The target is a DUF6884 domain-containing protein from Flavobacteriales, possibly a single domain of it, and the binder is a nanobody. All structures and outcomes below come from a structural model and remain unverified predictions.

Target sequence: MLAYCTYCSAKKTHSEELLPAIDLYKSERITAVFNLAKTECRRFLILSGKLGVIEPYQKIDYYDHLLKPSEVDGHAELVASQLKEKKISQLVFFMNSITHDKNIKPYADCIIKAAAKSQISIEFRDAPFSD

Starting nanobody: QVQLVESGGGLVQAGGSLRLSCAASGSTSNILRVGWYRQAPGKQRELVAVIANRGLTAYADSVEGRSTISSDNAKNTVYLQLSSLKPEDTAVYYCNAIGRPRGGWDSSNKYWGQGTQVTVSS

The two are predicted to dock like this:
Amino acid sequence: MLAYCTYCSAKKTHSEELLPAIDLYKSERITAVFNLAKTECRRFLILSGKLGVIEPYQKIDYYDHLLKPSEVDGHAELVASQLKEKKISQLVFFMNSITHDKNIKPYADCIIKAAAKSQISIEFRDAPFSD
Amino acid sequence: QVQLVESGGGLVQAGGSLRLSCAASGSTSNILRVGWYRQAPGKQRELVAVIANRGLTAYADSVEGRSTISSDNAKNTVYLQLSSLKPEDTAVYYCNAIGRPRGGWDSSNKYWGQGTQVTVSS
Repeated sequence: MLAYCTYCSAKKTHSEELLPAIDLYKSERITAVFNLAKTECRRFLILSGKLGVIEPYQKIDYYDHLLKPSEVDGHAELVASQLKEKKISQLVFFMNSITHDKNIKPYADCIIKAAAKSQISIEFRDAPFSD
Repeated sequence: QVQLVESGGGLVQAGGSLRLSCAASGSTSNILRVGWYRQAPGKQRELVAVIANRGLTAYADSVEGRSTISSDNAKNTVYLQLSSLKPEDTAVYYCNAIGRPRGGWDSSNKYWGQGTQVTVSS
């Protein structure tokens, strides 16, 4: 099964209640990739620095965590397991340039390693909007 | 159909360096990523390094800082440079390529080489 995927955002909606992931993250990029996935009839996943890959309507708590380089290998193990459980065989990962935002690199490293560990195909594309 | 041939393995002293090569032939335009894996005796196969489209690379923690994966698209070849080699790097190293899935549910898009032995003596 093919999924479109992009990483989470630092800017989030504050709420004491659980929110669907798509409502928690405040990012034109995430919204644009989600809408593109809907238009092309693809699954959509969000790579969270805390929760691994999550679905857009999955209800989650507010959190404040940037994925660090030292956490990448353990997080990639979690994501590989999640992709296998979700029966994902193919990813298209949308991202902005690492040269303009180095905080993206741990997320890119994570998803590449997760795809390699789970033996699925991955292709990288430019995100339609910057954060 | 893609064929992968590894080369560059051998016996090396601890602290030394090797460059492994993975030459691809056949329908290579569909390849999306190439990875190097290794398997030591009595252990499970593990990821060493991977290179994807747009030149994005990632490394296992065990080789971070002492390995470099790179590609030469003109030669359809991916290289793994290993330096500061340790006895625990002794393994068979395998090249793996994964392409864009073709139409149909039974199309093969995953390719493995035969492996090349790396032996690091103390």

Residues are numbered sequentially along each chain, not by an antibody scheme. The nanobody sits across a target helix and strand. Its Leu47, Val50 and Ala58 cover the helix around Ile112, Lys113 and Ala116, while CDR2 gathers around the strand's Phe124 and CDR3 lies along target residues 119 to 123. Binder Arg54 and Arg100 form salt bridges with target Asp126 and Glu123, respectively.

## Trial 1

Binder Leu56 to Phe and Pro101 to Val together are predicted to weaken binding greatly. Leu56 originally rests on target Phe124 and Pro101 on target Gln90. The variant has no reliable pose, so neither mutation can be singled out.

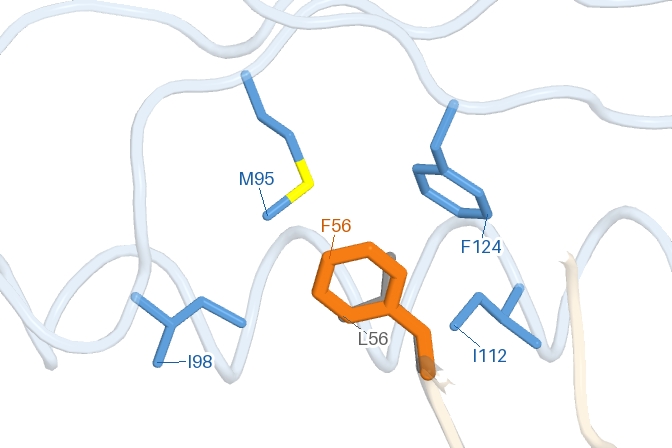
Leu56 to Phe, overlaid on the earlier pose near target Met95, Ile98, Ile112 and Phe124, with the old side chain gray, the new one orange and the target blue. Throughout, dashed lines are the polar contacts of just the one model drawn; only those that persist from model to model count as bonds in the text.

## Trial 2

With binder Pro101 to Val and Ser107 to Gly, predicted affinity decreases. Valine still touches target Gln90, and position 107 has no lasting contact either way. Both mutations could loosen CDR3, though the contacts reveal no cause.

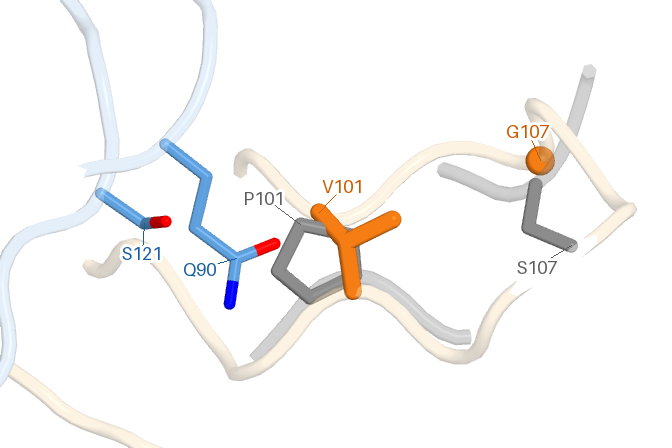
Pro101 to Val and Ser107 to Gly, with target Gln90 and Ser121.

## Trial 3

Binder Leu56 to Phe is paired with Trp105 to Glu, and the modelled interface improves. The larger ring keeps target Phe124 and also reaches Ala108, plausibly filling more of a hydrophobic patch. Neither residue at 105 steadily touches the target, but an indirect effect is possible, so the credit belongs to the pair. Both are carried forward.

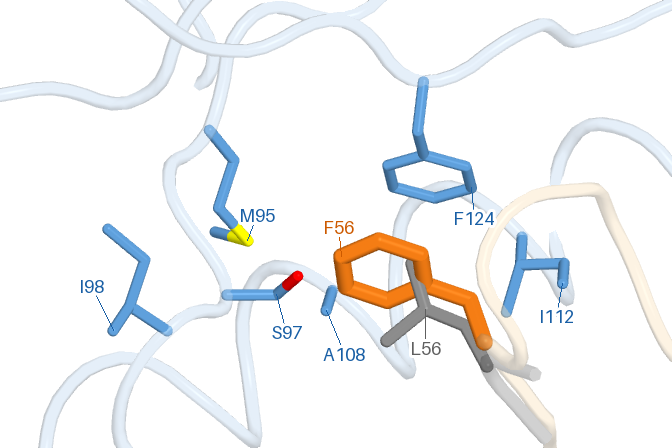
Leu56 to Phe among target Met95, Ile98, Ala108, Ile112 and Phe124.

## Trial 4

Binder Leu32 to Thr, in CDR1, is predicted to be helpful. Threonine preserves leucine's packing against target Glu123 and adds a hydrogen bond to Ser121, suggesting that a small hydroxyl side chain suits this polar face of the strand. Binder Arg33 also gains contact with target Ile122, and Pro101 with Ser89. This becomes the best design so far.

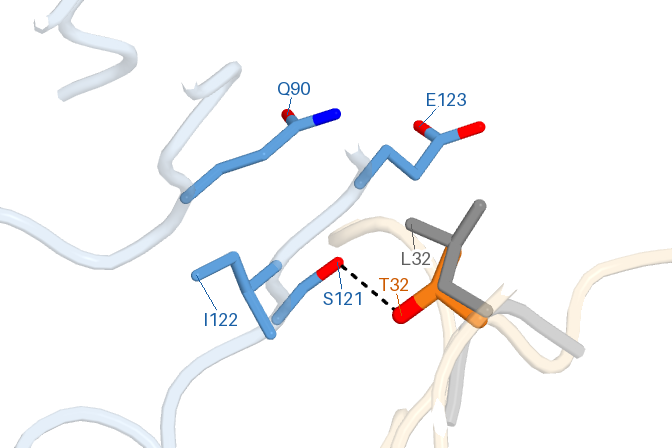
Leu32 to Thr beside target Ser121, Ile122 and Glu123.

## Trial 5

After binder Ser108 to Ala, predicted binding is essentially unchanged. Alanine touches target Ile120, where serine had no steady partner, but binder Lys110 loses its hydrogen bond to the target Gln119 backbone. The changes may offset each other, and Ser108 stays.

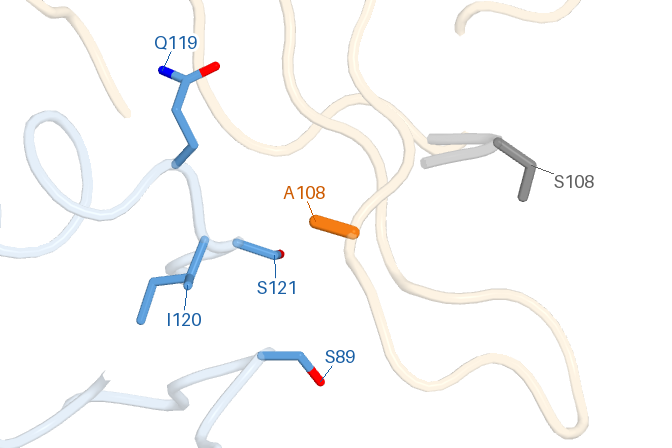
Ser108 to Ala near target Ser89 and Gln119 to Ser121, with the old binder overlaid on the new pose.

## Trial 6

Binder Phe56 to Leu with Asn96 to Pro is predicted to be very harmful. Beforehand, Phe56 lies against target Met95, Ile98, Ala108 and Phe124, and Asn96 hydrogen-bonds to target Gln119. Proline cannot supply that bond and may distort the base of CDR3, but without a dependable pose the two effects cannot be separated.

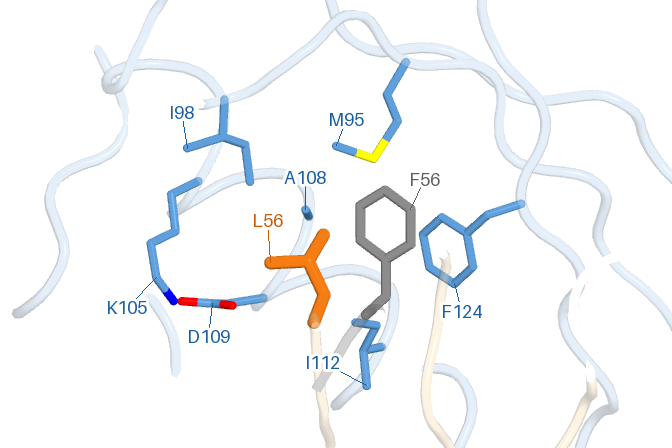
Phe56 to Leu near target Met95, Ile98, Ala108 and Phe124.

## Trial 7

Binder Ser107 to Gly alone is predicted to be harmless, with no gain, and is not kept. Neither residue holds a contact with the target. This points toward Val101 as the likelier problem in trial 2.

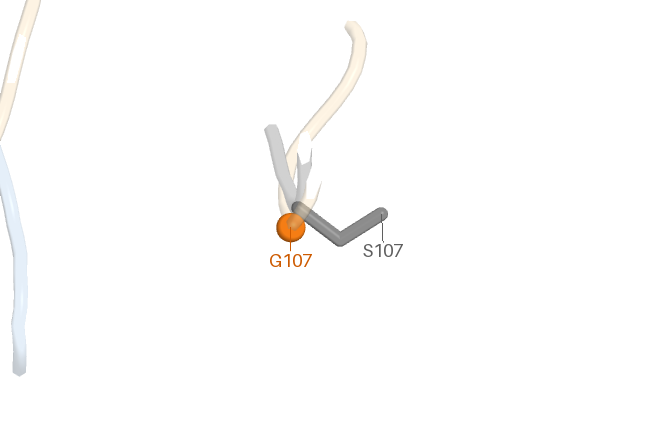
Ser107 to Gly, with no target residue close enough to draw.

## Trial 8

With binder Asn96 to Ala and Gly99 to Tyr, the modelled interface deteriorates severely. No trustworthy pose emerges. Alanine cannot reproduce the hydrogen bond to target Gln119, and tyrosine may crowd a spot where glycine only grazes target Ser121. Either could be responsible.

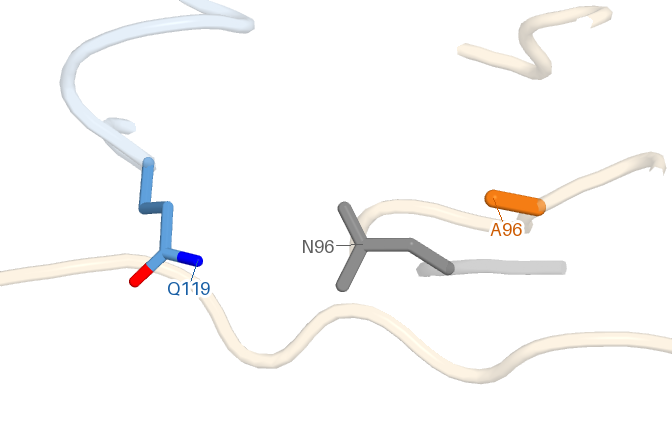
Asn96 to Ala beside target Gln119.

## Trial 9

Binder Pro101 to Val, now alone, sharply reduces predicted binding. Proline rests against target Ser89 and Gln90; valine keeps Ser89 and hydrogen-bonds to Gln90 through its backbone. Further away, binder Asn96 loses its bond to target Gln119. Proline's rigid ring may hold CDR3 in a useful shape, which would also fit trials 1 and 2.

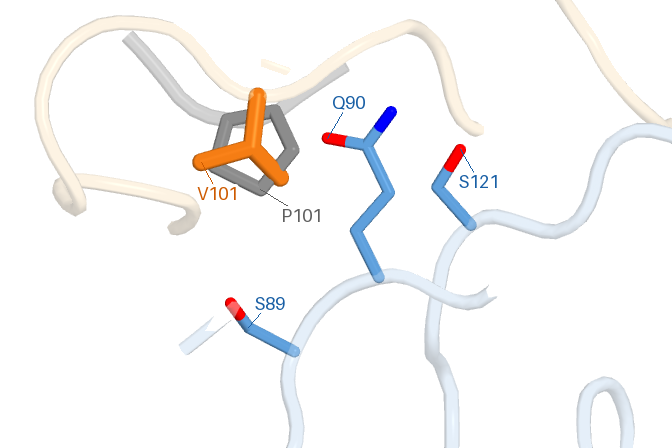
Pro101 to Val near target Ser89, Gln90 and Ser121.

## Trial 10

Predicted affinity decreases steeply with binder Asn53 to Glu and Arg100 to Asn. Glu53 gives up asparagine's hydrogen bond to the target Phe124 backbone and puts a negative charge beside target Glu123. Asn100 bonds to target Gln90 and Ser121, but arginine's salt bridge to Glu123 is gone, as are binder Thr32's contacts with the strand. Both mutations plausibly make the surroundings of Glu123 less favorable, in unknown shares.

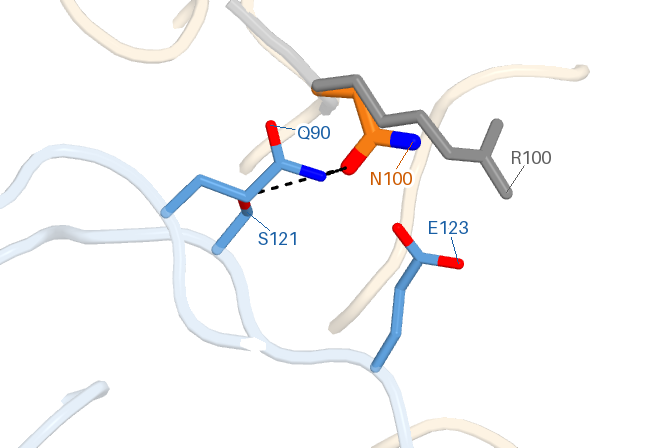
Arg100 to Asn with target Gln90, Ser121 and Glu123.

## Trial 11

Binder Asn96 to Thr is predicted to weaken binding substantially. Threonine makes no stable target contact, and both position 96 and binder Tyr37 lose their hydrogen bonds to target Gln119. Asparagine's longer amide seems to anchor this spot in a way that proline, alanine and threonine cannot.

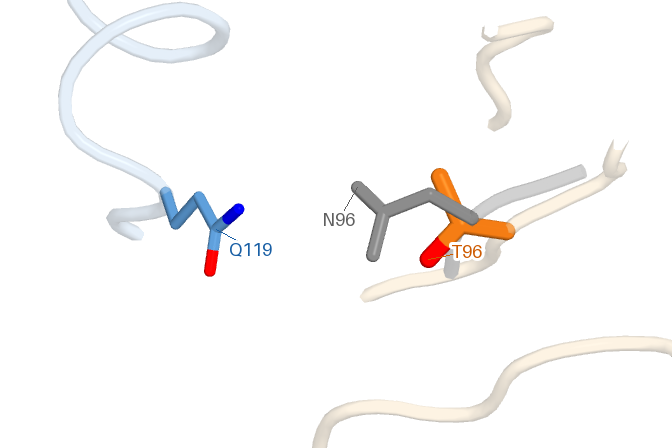
Asn96 to Thr beside target Gln119.

## Trial 12

Binder Arg33 to Leu increases predicted affinity. Arginine's hydrogen bonds to the backbone of target Ala115 and Ile120 disappear, while leucine nestles against Ala115, Ala116 and Ile122. These nonpolar side chains probably suit a hydrophobic partner better than a charged one. Binder Thr32 also gains a bond to the target Ile122 backbone. Leu33 joins the best design so far.

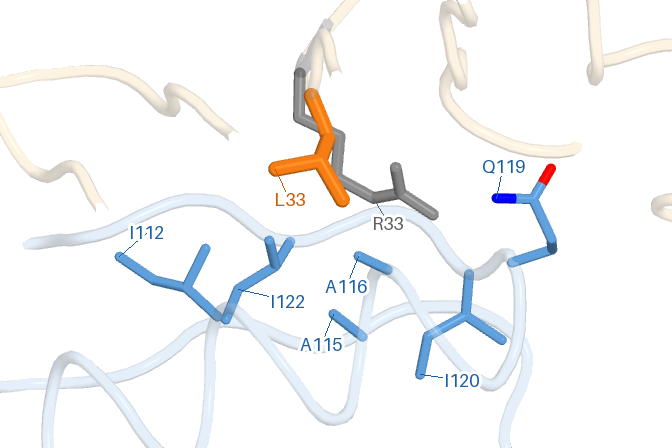
Arg33 to Leu among target Ala115, Ala116, Ile120 and Ile122.

## Trial 13

The modelled interface deteriorates greatly with binder Arg54 to Trp. Arg54 had hydrogen-bonded to the target Phe124 backbone, lain against Phe124 and Arg125, and paired with Asp126. Tryptophan instead meets target Met95, Asn96, Ser97 and His100 in a different pose, suggesting that arginine helps set the nanobody's orientation.

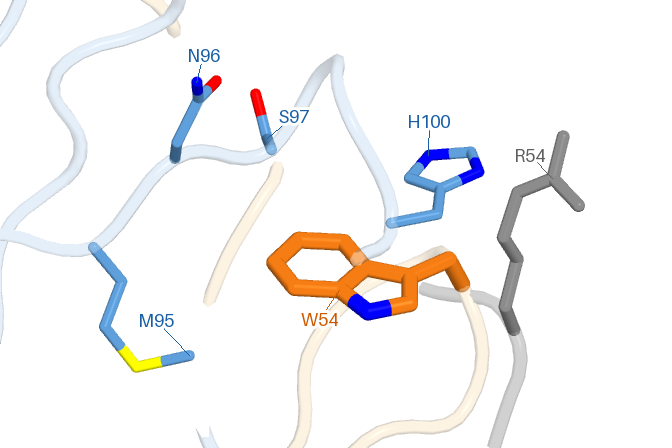
Arg54 to Trp near target Met95, Asn96, Ser97 and His100, with the old binder overlaid on the new pose.

## Trial 14

Binder Tyr59 to Met leaves predicted binding about the same. The hydrogen bond to target Lys113 comes from the binder's backbone and survives, which probably explains the tolerance. Tyr59 stays.

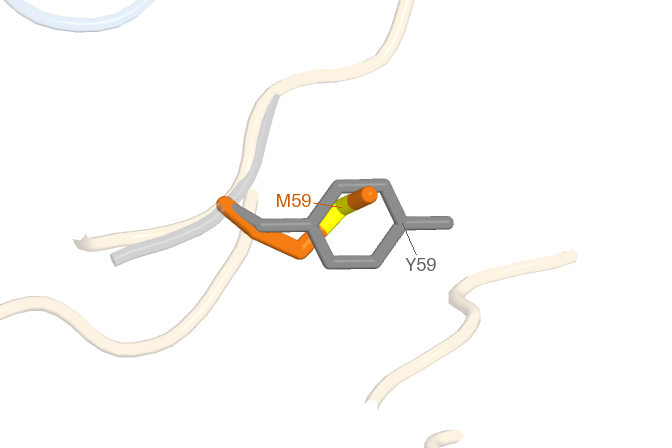
Tyr59 to Met, with no target residue close enough to draw.

## Trial 15

Binder Leu33 to Met is predicted to be harmless but no better. Methionine keeps target Ala115 and Ala116 while losing Ile122. Hydrophobic character appears to matter more here than exact shape, and leucine is retained.

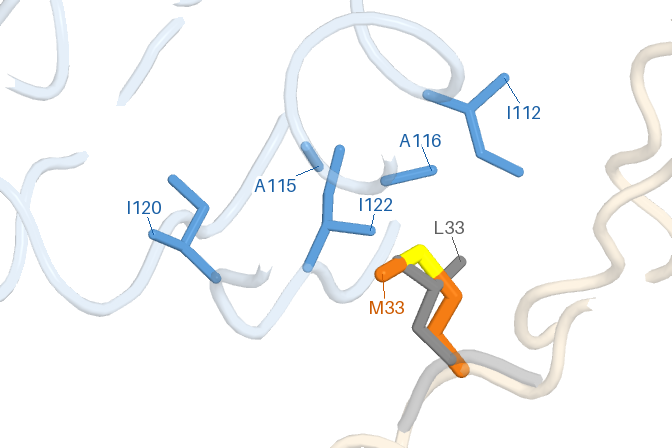
Leu33 to Met near target Ala115, Ala116 and Ile122.

## Trial 16

Returning binder Phe56 to Leu makes little difference to predicted affinity. Leucine keeps target Phe124 but loses Met95, Ile98 and Ala108, while binder Ala52 picks up target Ile112. The ring therefore seems dispensable in this design, which leaves the source of trial 3's gain uncertain and points to Pro96 in trial 6. Phe56 is retained.

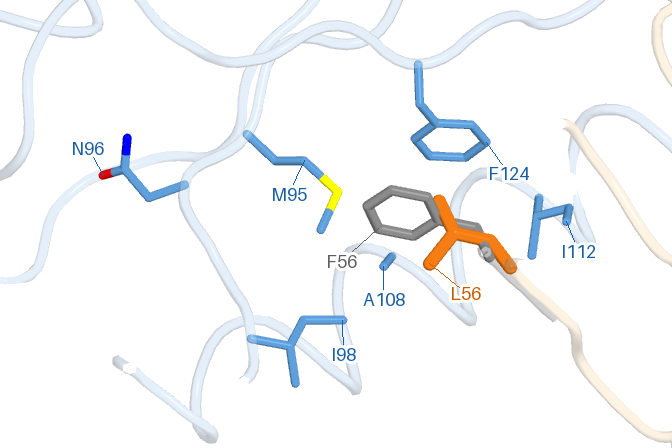
Phe56 to Leu near target Met95, Ile98, Ala108 and Phe124.

## Trial 17

With binder Asp106 to Ala, predicted binding is largely unchanged. Aspartate had no steady partner, whereas alanine's backbone bonds to target Ser89, and binder Ser108 now reaches target Ser89, Ile120 and Ser121. Why these additions bring no benefit is unclear, and the mutation is not kept.

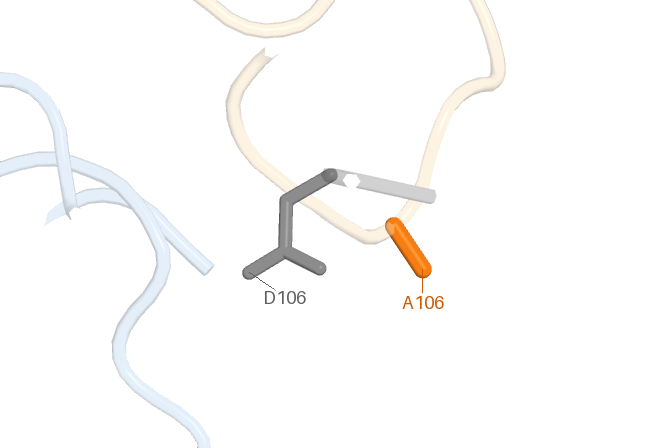
Asp106 to Ala, with the old binder overlaid on the new pose and no target residue close enough to draw.

## The final design

The best design overall comes from trial 12 and carries Leu32 to Thr, Arg33 to Leu, Leu56 to Phe and Trp105 to Glu. Its predicted binding is much improved over the start, and its interface is modelled with confidence.

Final nanobody: QVQLVESGGGLVQAGGSLRLSCAASGSTSNITLVGWYRQAPGKQRELVAVIANRGFTAYADSVEGRSTISSDNAKNTVYLQLSSLKPEDTAVYYCNAIGRPRGGEDSSNKYWGQGTQVTVSS

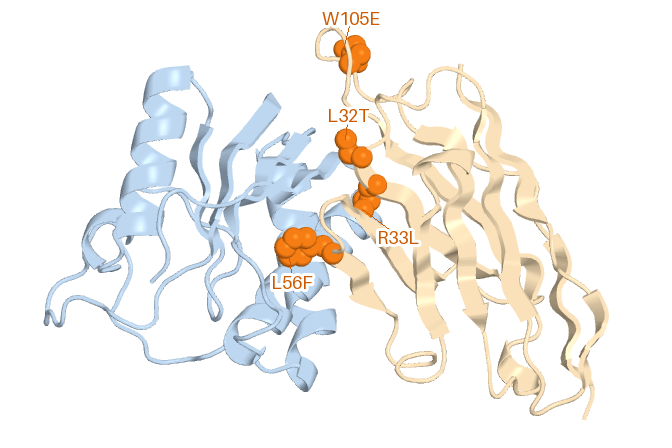
The final complex, with the target pale blue, the binder pale orange and the mutated side chains as orange spheres.

## What this target wants

The predictions favor hydrophobic side chains where the target's helix and strand meet: leucine or methionine at binder 33 against target Ala115 and Ala116, and phenylalanine or leucine at binder 56 against target Phe124. Along the strand and its flanking loops they favor matched polar partners: binder Thr32 for target Ser121, Asn96 for Gln119 and Arg54 for Asp126. Binder Pro101 is worth keeping, probably for the shape of CDR3, as are Asn53 and Arg100 beside target Glu123, although those two were only changed together.

The modelled results argue against valine at binder 101, tryptophan at 54, replacing Asn96, or making the surface facing target Glu123 more negative. The substitutions tried at binder 59, 106, 107 and 108 are tolerated but offer no predicted gain, even when they add contacts.